A phenylalanine in the last helix of the target, an HNH endonuclease family protein from Weissella confusa, sits amid a largely nonpolar surface. An 89-residue minibinder with three helices lies across it. All structures and effects described here are predictions from a model, and none has been checked by experiment.

Target sequence: MCLKSFTIKSWQKNQSETMLPNNLQKIHYEHILPENPKSGSEWMKDFPDDTTREHLTKTLGNATLLIGSKNEKLGNKEFSDKREIYKTSSLIENRRLAENKRWTTKEIKKRSVLLAEQFVKLYK

Starting binder: DEDDEDLSEEEREADRRYLVLLGKISAERMERRLEEEGASEEIREMIKILIILLEKLLQGISLSPEEREIIPAFFLFFFGGDFPEEELQ

Each variant is built on and compared with the working design, the best so far. Substitutions are always in the binder, and the residues they contact are the target's.

## Variant 1

Binder Ile49 touches target Ile8, while Lys56 and Glu85 hydrogen-bond to Gln15 and His55. What does I49L/K56W/E85R do?

Prediction: Computed affinity is about unchanged, so the starting design stays. Trp56 meets target Phe6, while Leu49 and Arg85 have no steady partner. The lost contacts may be dispensable, or offset as the binder shifts.

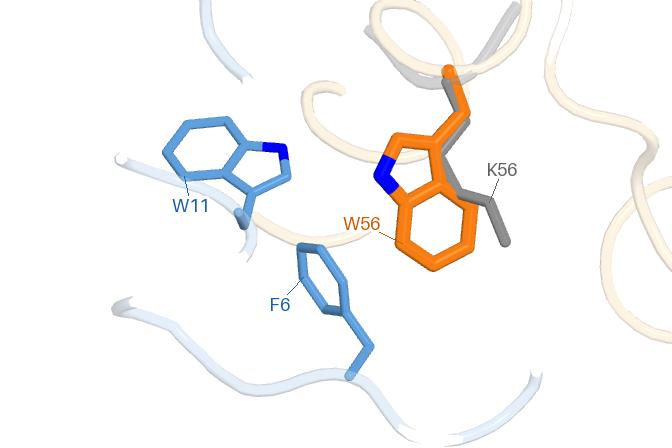
K56W near target Phe6 and Trp11, with the old side chain gray, the new one orange and target residues blue. Throughout, dashed lines are the polar contacts of just the one model drawn; the description keeps to bonds found in a majority of the models.

## Variant 2

Binder Leu21 rests on target Leu65, and Arg29 on Tyr29. How does L21F/R29F fare?

Prediction: The pair is computed to be neutral and is not kept. Phe21 retains Leu65, and Phe29 adds target His31 and Lys58. Both positions seem to accept a ring without clear benefit.

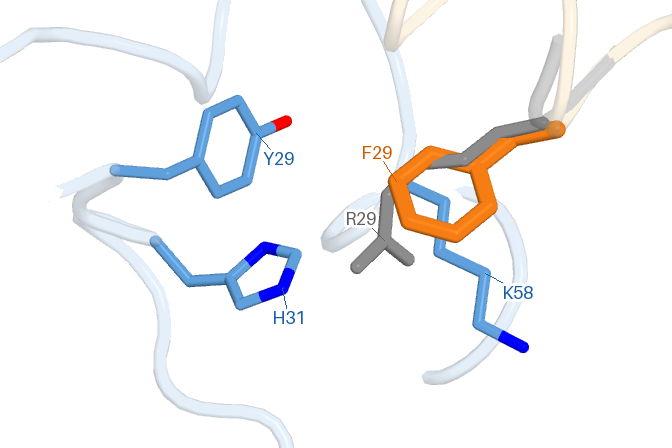
R29F beside target Tyr29, His31 and Lys58.

## Variant 3

Binder Leu57 contacts target Tyr123, and Leu76 contacts Val120. Does L57V/L76I matter?

Prediction: Predicted affinity hardly moves, and the starting design remains. Both β-branched replacements keep their partners, suggesting that exact shape matters little here.

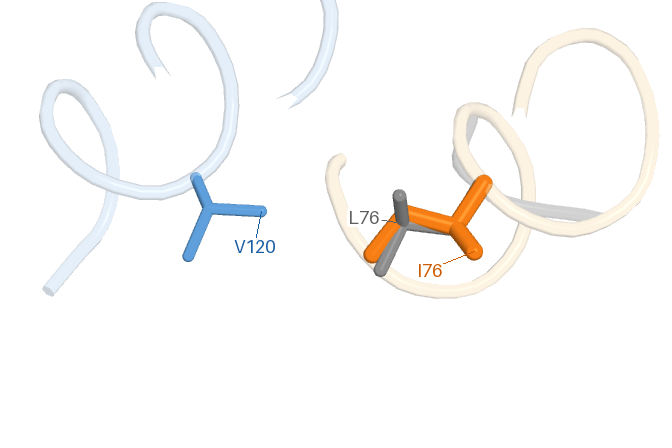
L76I against target Val120.

## Variant 4

Binder Arg29 touches target Tyr29, Pro72 touches Val120, and Phe75 covers Leu60, Ala116 and Phe119. What follows from R29H/P72I/F75Y?

Prediction: The combination is computed to be favorable and becomes the working design. His29 and Tyr75 keep the same partners, while Ile72 extends to target Tyr123 and Lys124. Fuller nonpolar coverage of the target's last helix is a plausible reason, though no substitution is isolated and the pose also moves.

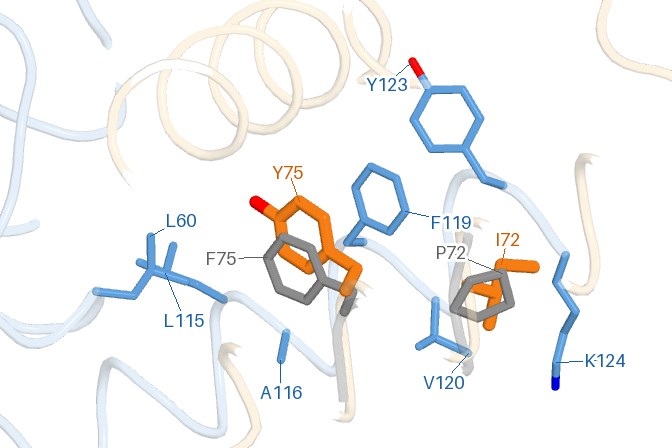
F75Y and P72I with target Leu60, Ala116, Phe119, Val120 and Tyr123.

## Variant 5

Binder Tyr18 hydrogen-bonds to target Thr64 and Arg111 and lies against Leu65, Leu91 and Glu93. Lys24 has no steady partner, and Ile71 touches Phe119. What about Y18R/K24M/I71V?

Prediction: Predicted affinity is much lower, and the variant is dropped. Arg18 retains only Glu93, Met24 grazes Thr7, and Val71 keeps Phe119. The likeliest cost is losing tyrosine, whose ring and hydroxyl suit a site that is partly nonpolar and partly polar.

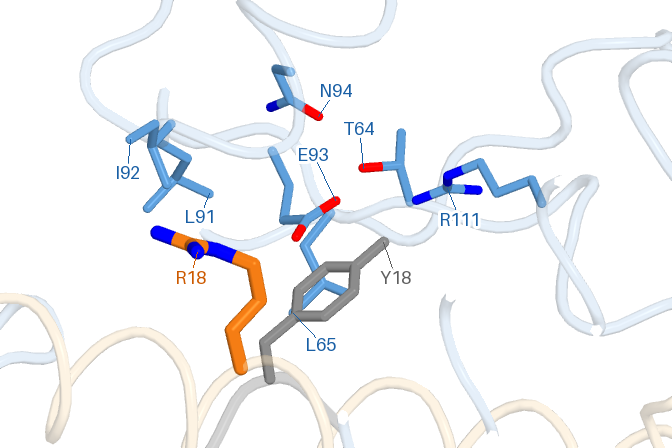
Y18R among target Thr64, Leu65, Leu91, Glu93 and Arg111.

## Variant 6

Binder Arg16 contacts target Leu122 and Tyr123, Arg17 contacts Trp11 and Ser16, and Ile72 spans Val120, Tyr123 and Lys124. How does R16L/R17P/I72F compare?

Prediction: The set is computed to be unfavorable and is discarded. Leu16 and Phe72 both add target Phe119, but Pro17 loses the arginine's contacts, including a hydrogen bond to the Ser16 backbone. Proline lacks a backbone NH and may also distort the binder's first helix.

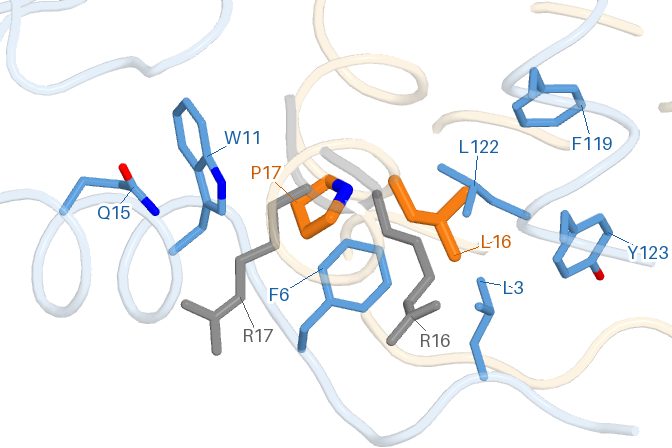
R17P and R16L near target Trp11, Phe119, Leu122 and Tyr123.

## Variant 7

Binder Arg17 contacts target Trp11 and Ser16, Val20 touches Tyr123, and the Leu58 backbone hydrogen-bonds to Gln15. What happens with R17K/V20H/L58M?

Prediction: Computed affinity falls steeply, and the variant is rejected. The model cannot place the binder reliably, so contacts offer no explanation. A larger, polar histidine might fit poorly against target Tyr123, but that is conjecture.

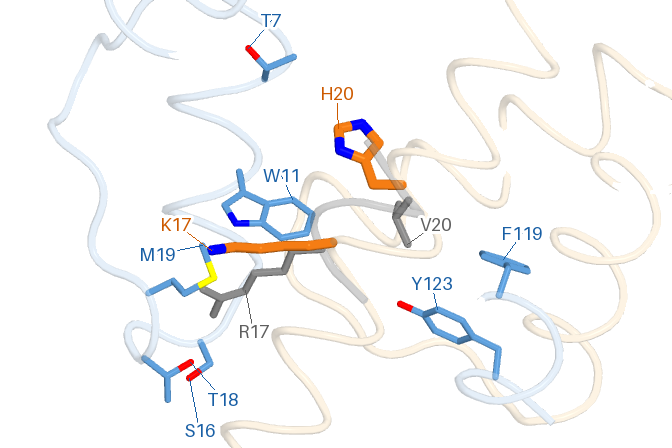
R17K and V20H, overlaid on the working design's pose, near target Trp11, Ser16 and Tyr123.

## Variant 8

Binder Leu22 nestles among target Tyr29, Leu60, Ala63, Thr64 and Leu65. Gln59 brushes Gln15, and Phe79 touches Leu60. What does L22Y/Q59S/F79R bring?

Prediction: The change is computed to be strongly unfavorable and is set aside. Tyr22 hydrogen-bonds to the backbone of target Leu60 and Ala63 but loses Tyr29. Ser59 has no partner, and Arg79 moves to Ser112, Val113 and Ala116. The new bonds may not repay crowding at position 22 and the loss of phenylalanine from Leu60.

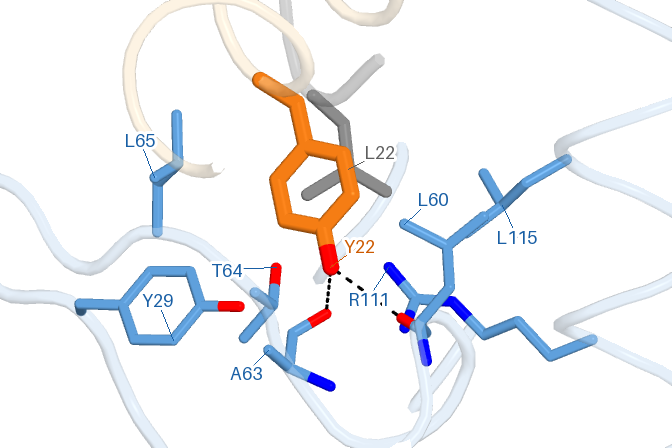
L22Y among target Tyr29, Leu60, Ala63, Thr64 and Leu65.

## Variant 9

Binder Glu55 touches target Phe6, and Tyr75 covers Leu60, Ala116 and Phe119. What is the effect of E55S/Y75K?

Prediction: Predicted affinity is far lower, so neither substitution is kept. Ser55 loses Phe6, and Lys75 touches only Val120. A flexible, charged chain is probably a poor replacement for a ring on this nonpolar patch.

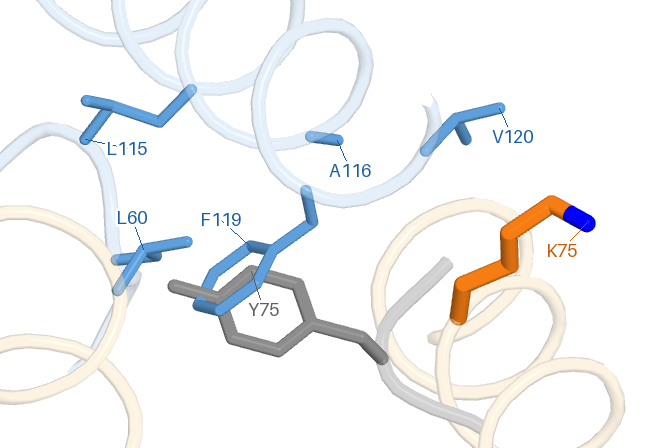
Y75K near target Leu60, Ala116, Phe119 and Val120.

## Variant 10

Binder Lys24 and Glu28 have no steady partners, while Tyr75 spans target Leu60, Ala116 and Phe119. How does K24M/E28D/Y75A do?

Prediction: This variant is computed to be very unfavorable and is dropped. Met24 reaches target Thr7 and Asp28 skims Phe6, but Ala75 retains only Phe119. A methyl group likely leaves the ring's space unfilled.

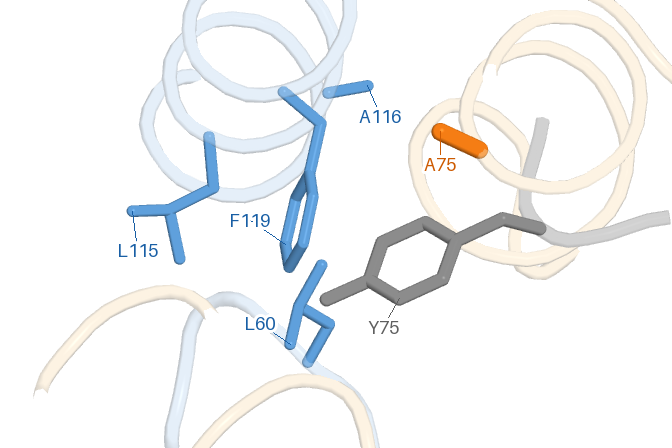
Y75A facing target Leu60, Ala116 and Phe119.

## Variant 11

Binder Arg16 touches target Leu122 and Tyr123, Ser26 hydrogen-bonds to Tyr29, and Tyr75 lies on Leu60, Ala116 and Phe119. What about R16M/S26W/Y75F?

Prediction: Predicted affinity is lower, and the working design stands. Phe75 keeps its partners, but Met16 loses target Tyr123. Trp26 spreads from Tyr29 to Lys58, Thr59 and Leu60, while binder Leu22 leaves Tyr29. Tryptophan's bulk or the loss of Arg16 could be responsible.

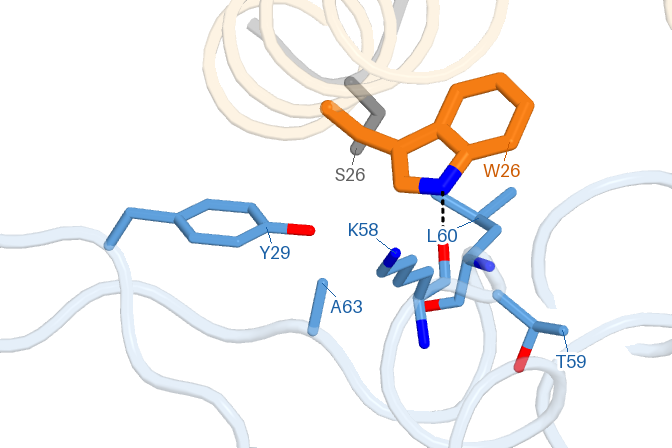
S26W with target Tyr29, Lys58, Thr59 and Leu60.

## Variant 12

Binder Arg17 contacts target Trp11 and Ser16, Arg33 sits near the like-charged Lys58, and the Leu58 backbone bonds to Gln15. What does R17Y/R33E/L58V do?

Prediction: The net effect is computed to be neutral, and nothing is carried forward. Glu33 forms a salt bridge with target Lys58, Tyr17 keeps only Trp11, and Val58 just brushes Gln15. The bridge may be worth little in water, or be offset by the lost hydrogen bonds.

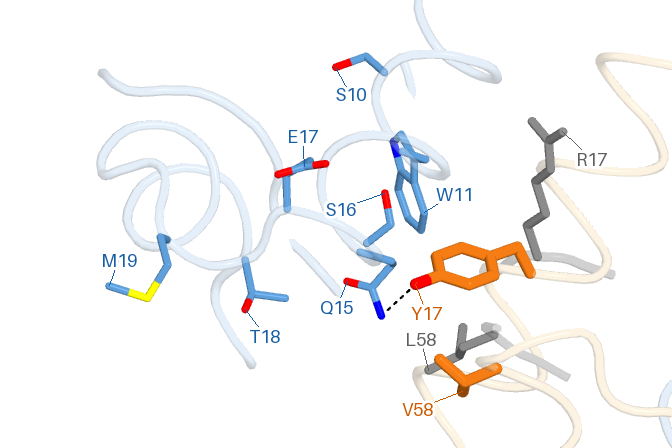
R17Y and L58V near target Trp11, Gln15 and Ser16.

## Variant 13

Binder Ala14 touches target Met19, Glu55 touches Phe6, and Phe79 touches Leu60. How does A14M/E55K/F79W fare?

Prediction: Computed affinity is sharply lower, and the variant is discarded. Met14 and Lys55 lack steady partners, Trp79 stays on Leu60, and binder Ile72 loses target Tyr123. The larger ring may displace the third helix, although Glu55 is also missing, as in variant 9.

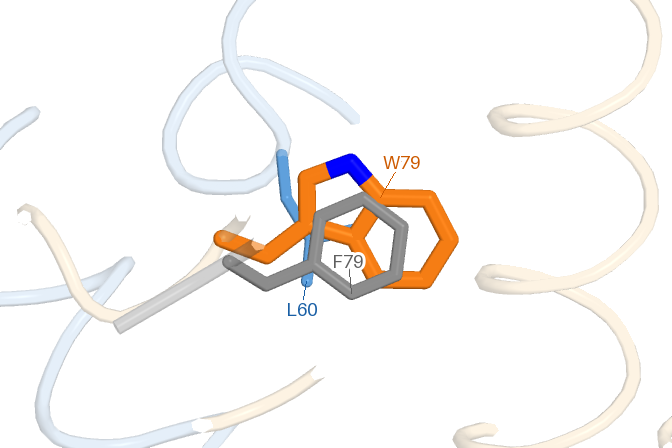
F79W against target Leu60.

## Variant 14

Binder Asp15 forms a salt bridge with target Arg96 but lies near the like-charged Glu93. Ile72 contacts Val120, Tyr123 and Lys124. What follows from D15M/I72M?

Prediction: Predicted affinity is higher, and this becomes the working design. Met15 lies against target Glu93, Gln118 and Leu122, and Met72 keeps the isoleucine's partners. As the binder shifts, its Asp4 hydrogen-bonds to Gln118, and its Arg16 to the Leu122 backbone. Trading repulsion for packing may outweigh the lost bridge, though either methionine could contribute.

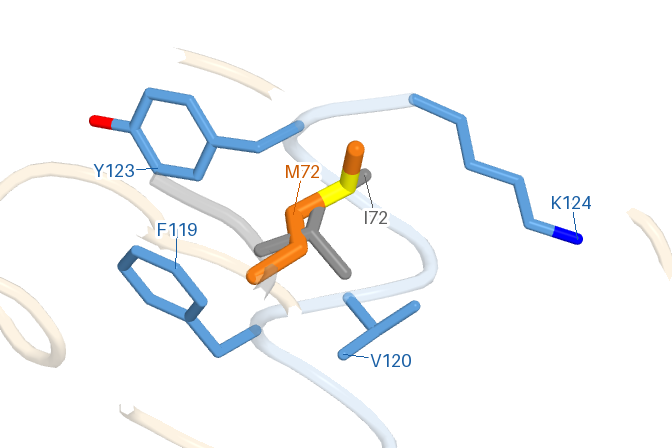
I72M with target Phe119, Val120, Tyr123 and Lys124.

## Variant 15

Binder Arg12 touches target Leu122, and Leu19 sits against Leu115, Gln118 and Phe119. What is the result of R12T/L19E?

Prediction: The pair is computed to be highly unfavorable and is rejected. No reliable binding arrangement emerges. Glu19 is the likelier cause, since burying a carboxylate among nonpolar side chains strips away its water without supplying a countercharge.

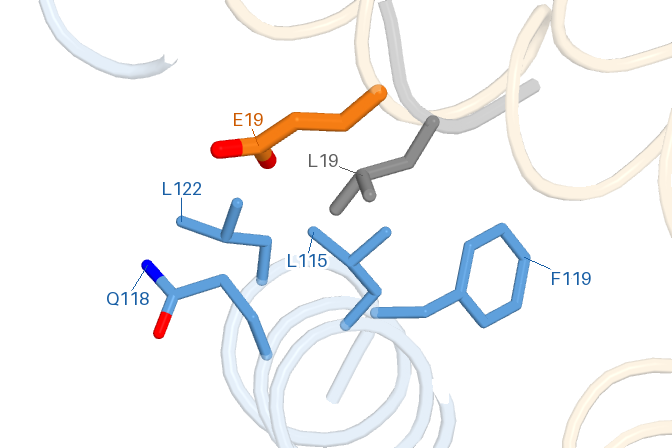
L19E, overlaid on the working design's pose, near target Leu115, Gln118 and Phe119.

## Variant 16

Binder loop residues Asp3 and Gly60 have no steady partners. What does D3Y/G60K do?

Prediction: Predicted affinity is lower, so the pair is dropped. Tyr3 hydrogen-bonds to target Glu93 and touches Arg96, Leu114 and Gln118, while Lys60 grazes Gln15. Binder Asp4 and Met15 both lose Gln118, so the tyrosine may displace useful contacts. Losing glycine could also strain its loop.

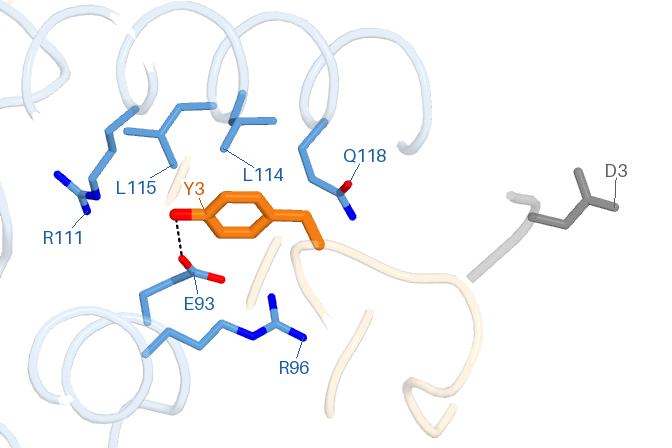
D3Y near target Glu93, Arg96, Leu114 and Gln118.

## Variant 17

Binder Arg17 now has no steady partner. Met72 contacts target Val120, Tyr123 and Lys124, and Tyr75 covers Leu60, Ala116 and Phe119. How does R17F/M72W/Y75I compare?

Prediction: Computed affinity is much lower, and the working design is retained. Phe17 reaches target Leu65 and Glu93, Trp72 trades Lys124 for Phe119, and Ile75 keeps only Phe119. Together with variants 9 and 10, this suggests that position 75 needs a ring's breadth as well as nonpolar character.

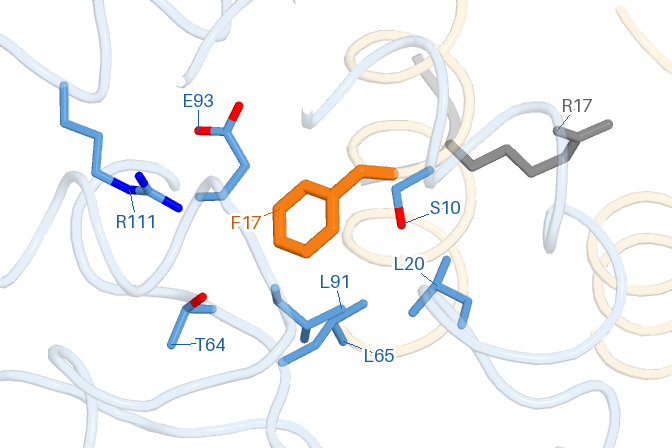
R17F near target Leu65 and Glu93.

## Variant 18

Binder Asp3 and Ala14 lack steady partners, and Ser26 touches target Leu60. What happens with D3Y/A14Q/S26H?

Prediction: The set is computed to be about neutral and is not adopted. Gln14 hydrogen-bonds to the backbone of target Ser90 and Ile92, and His26 to Tyr29 and the Leu60 backbone. Tyr3 only brushes Arg96. These bonds may merely replace ones made with water.

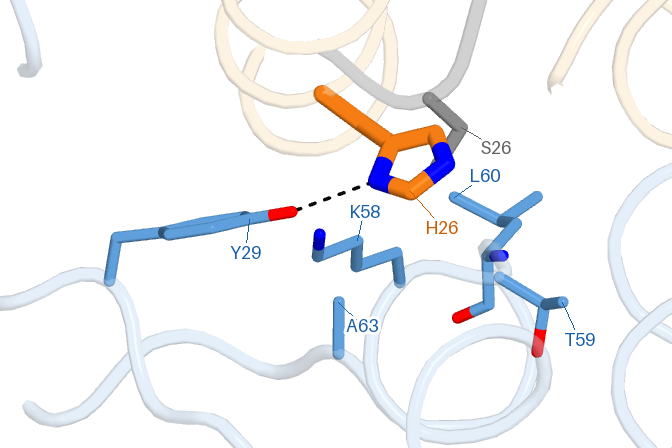
S26H with target Tyr29, Thr59 and Leu60.

## Variant 19

Binder Ala14 has no steady partner, Ile25 touches target Tyr29, and Ser26 touches Leu60. What about A14Q/I25M/S26H?

Prediction: Predicted affinity is essentially the same, and the working design stays. His26 repeats its hydrogen bonds, Met25 keeps Tyr29, and Gln14 skims Ser90 and Ile92. Gains may be balanced by losses, including binder Asp4's bond to target Gln118.

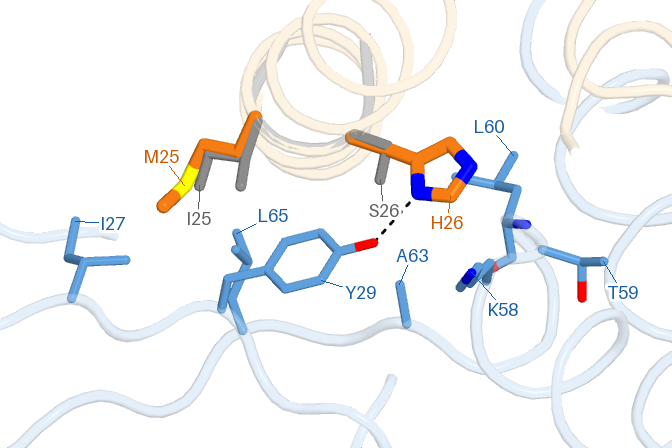
S26H and I25M near target Tyr29, Thr59 and Leu60.

## What the target wants

The best design is variant 14, which carries D15M/R29H/P72M/F75Y relative to the start. Its predicted affinity is higher, and its interface is modelled with confidence.

Final binder: DEDDEDLSEEEREAMRRYLVLLGKISAEHMERRLEEEGASEEIREMIKILIILLEKLLQGISLSPEEREIIMAFYLFFFGGDFPEEELQ

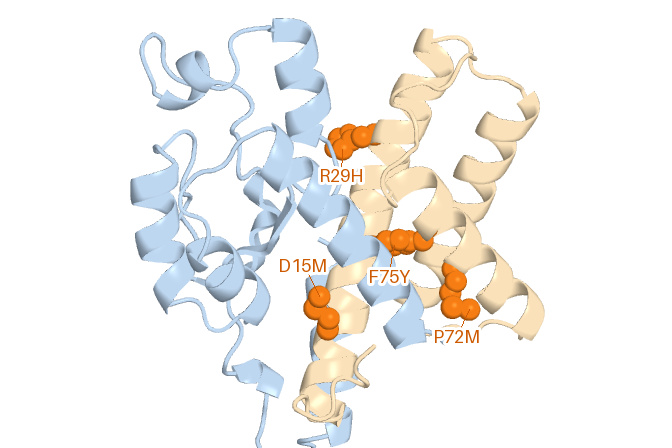
The final complex, with the target pale blue, the binder pale orange and side chains that differ from the start as orange spheres.

The predictions favor nonpolar coverage around target Phe119: leucine at binder position 19 and tyrosine or phenylalanine at 75, reaching Leu60 and Ala116. They favor methionine or isoleucine at 72 against target Val120 and Tyr123, and methionine at 15 beside Glu93 and Leu122. Near target Thr64 and Leu65, they favor keeping binder Tyr18 with its hydrogen bonds and the compact Leu22. Binder Arg16, Val20, Glu55 and Phe79 also appear worth retaining.

The predictions argue against charge at binder positions 18, 19, 75 and 79, nonaromatic residues at 75, large rings at 22 and 72, and proline within the first helix. Added peripheral hydrogen bonds and salt bridges bring no clear computed gain. Because substitutions always come in groups, each of these preferences is an inference.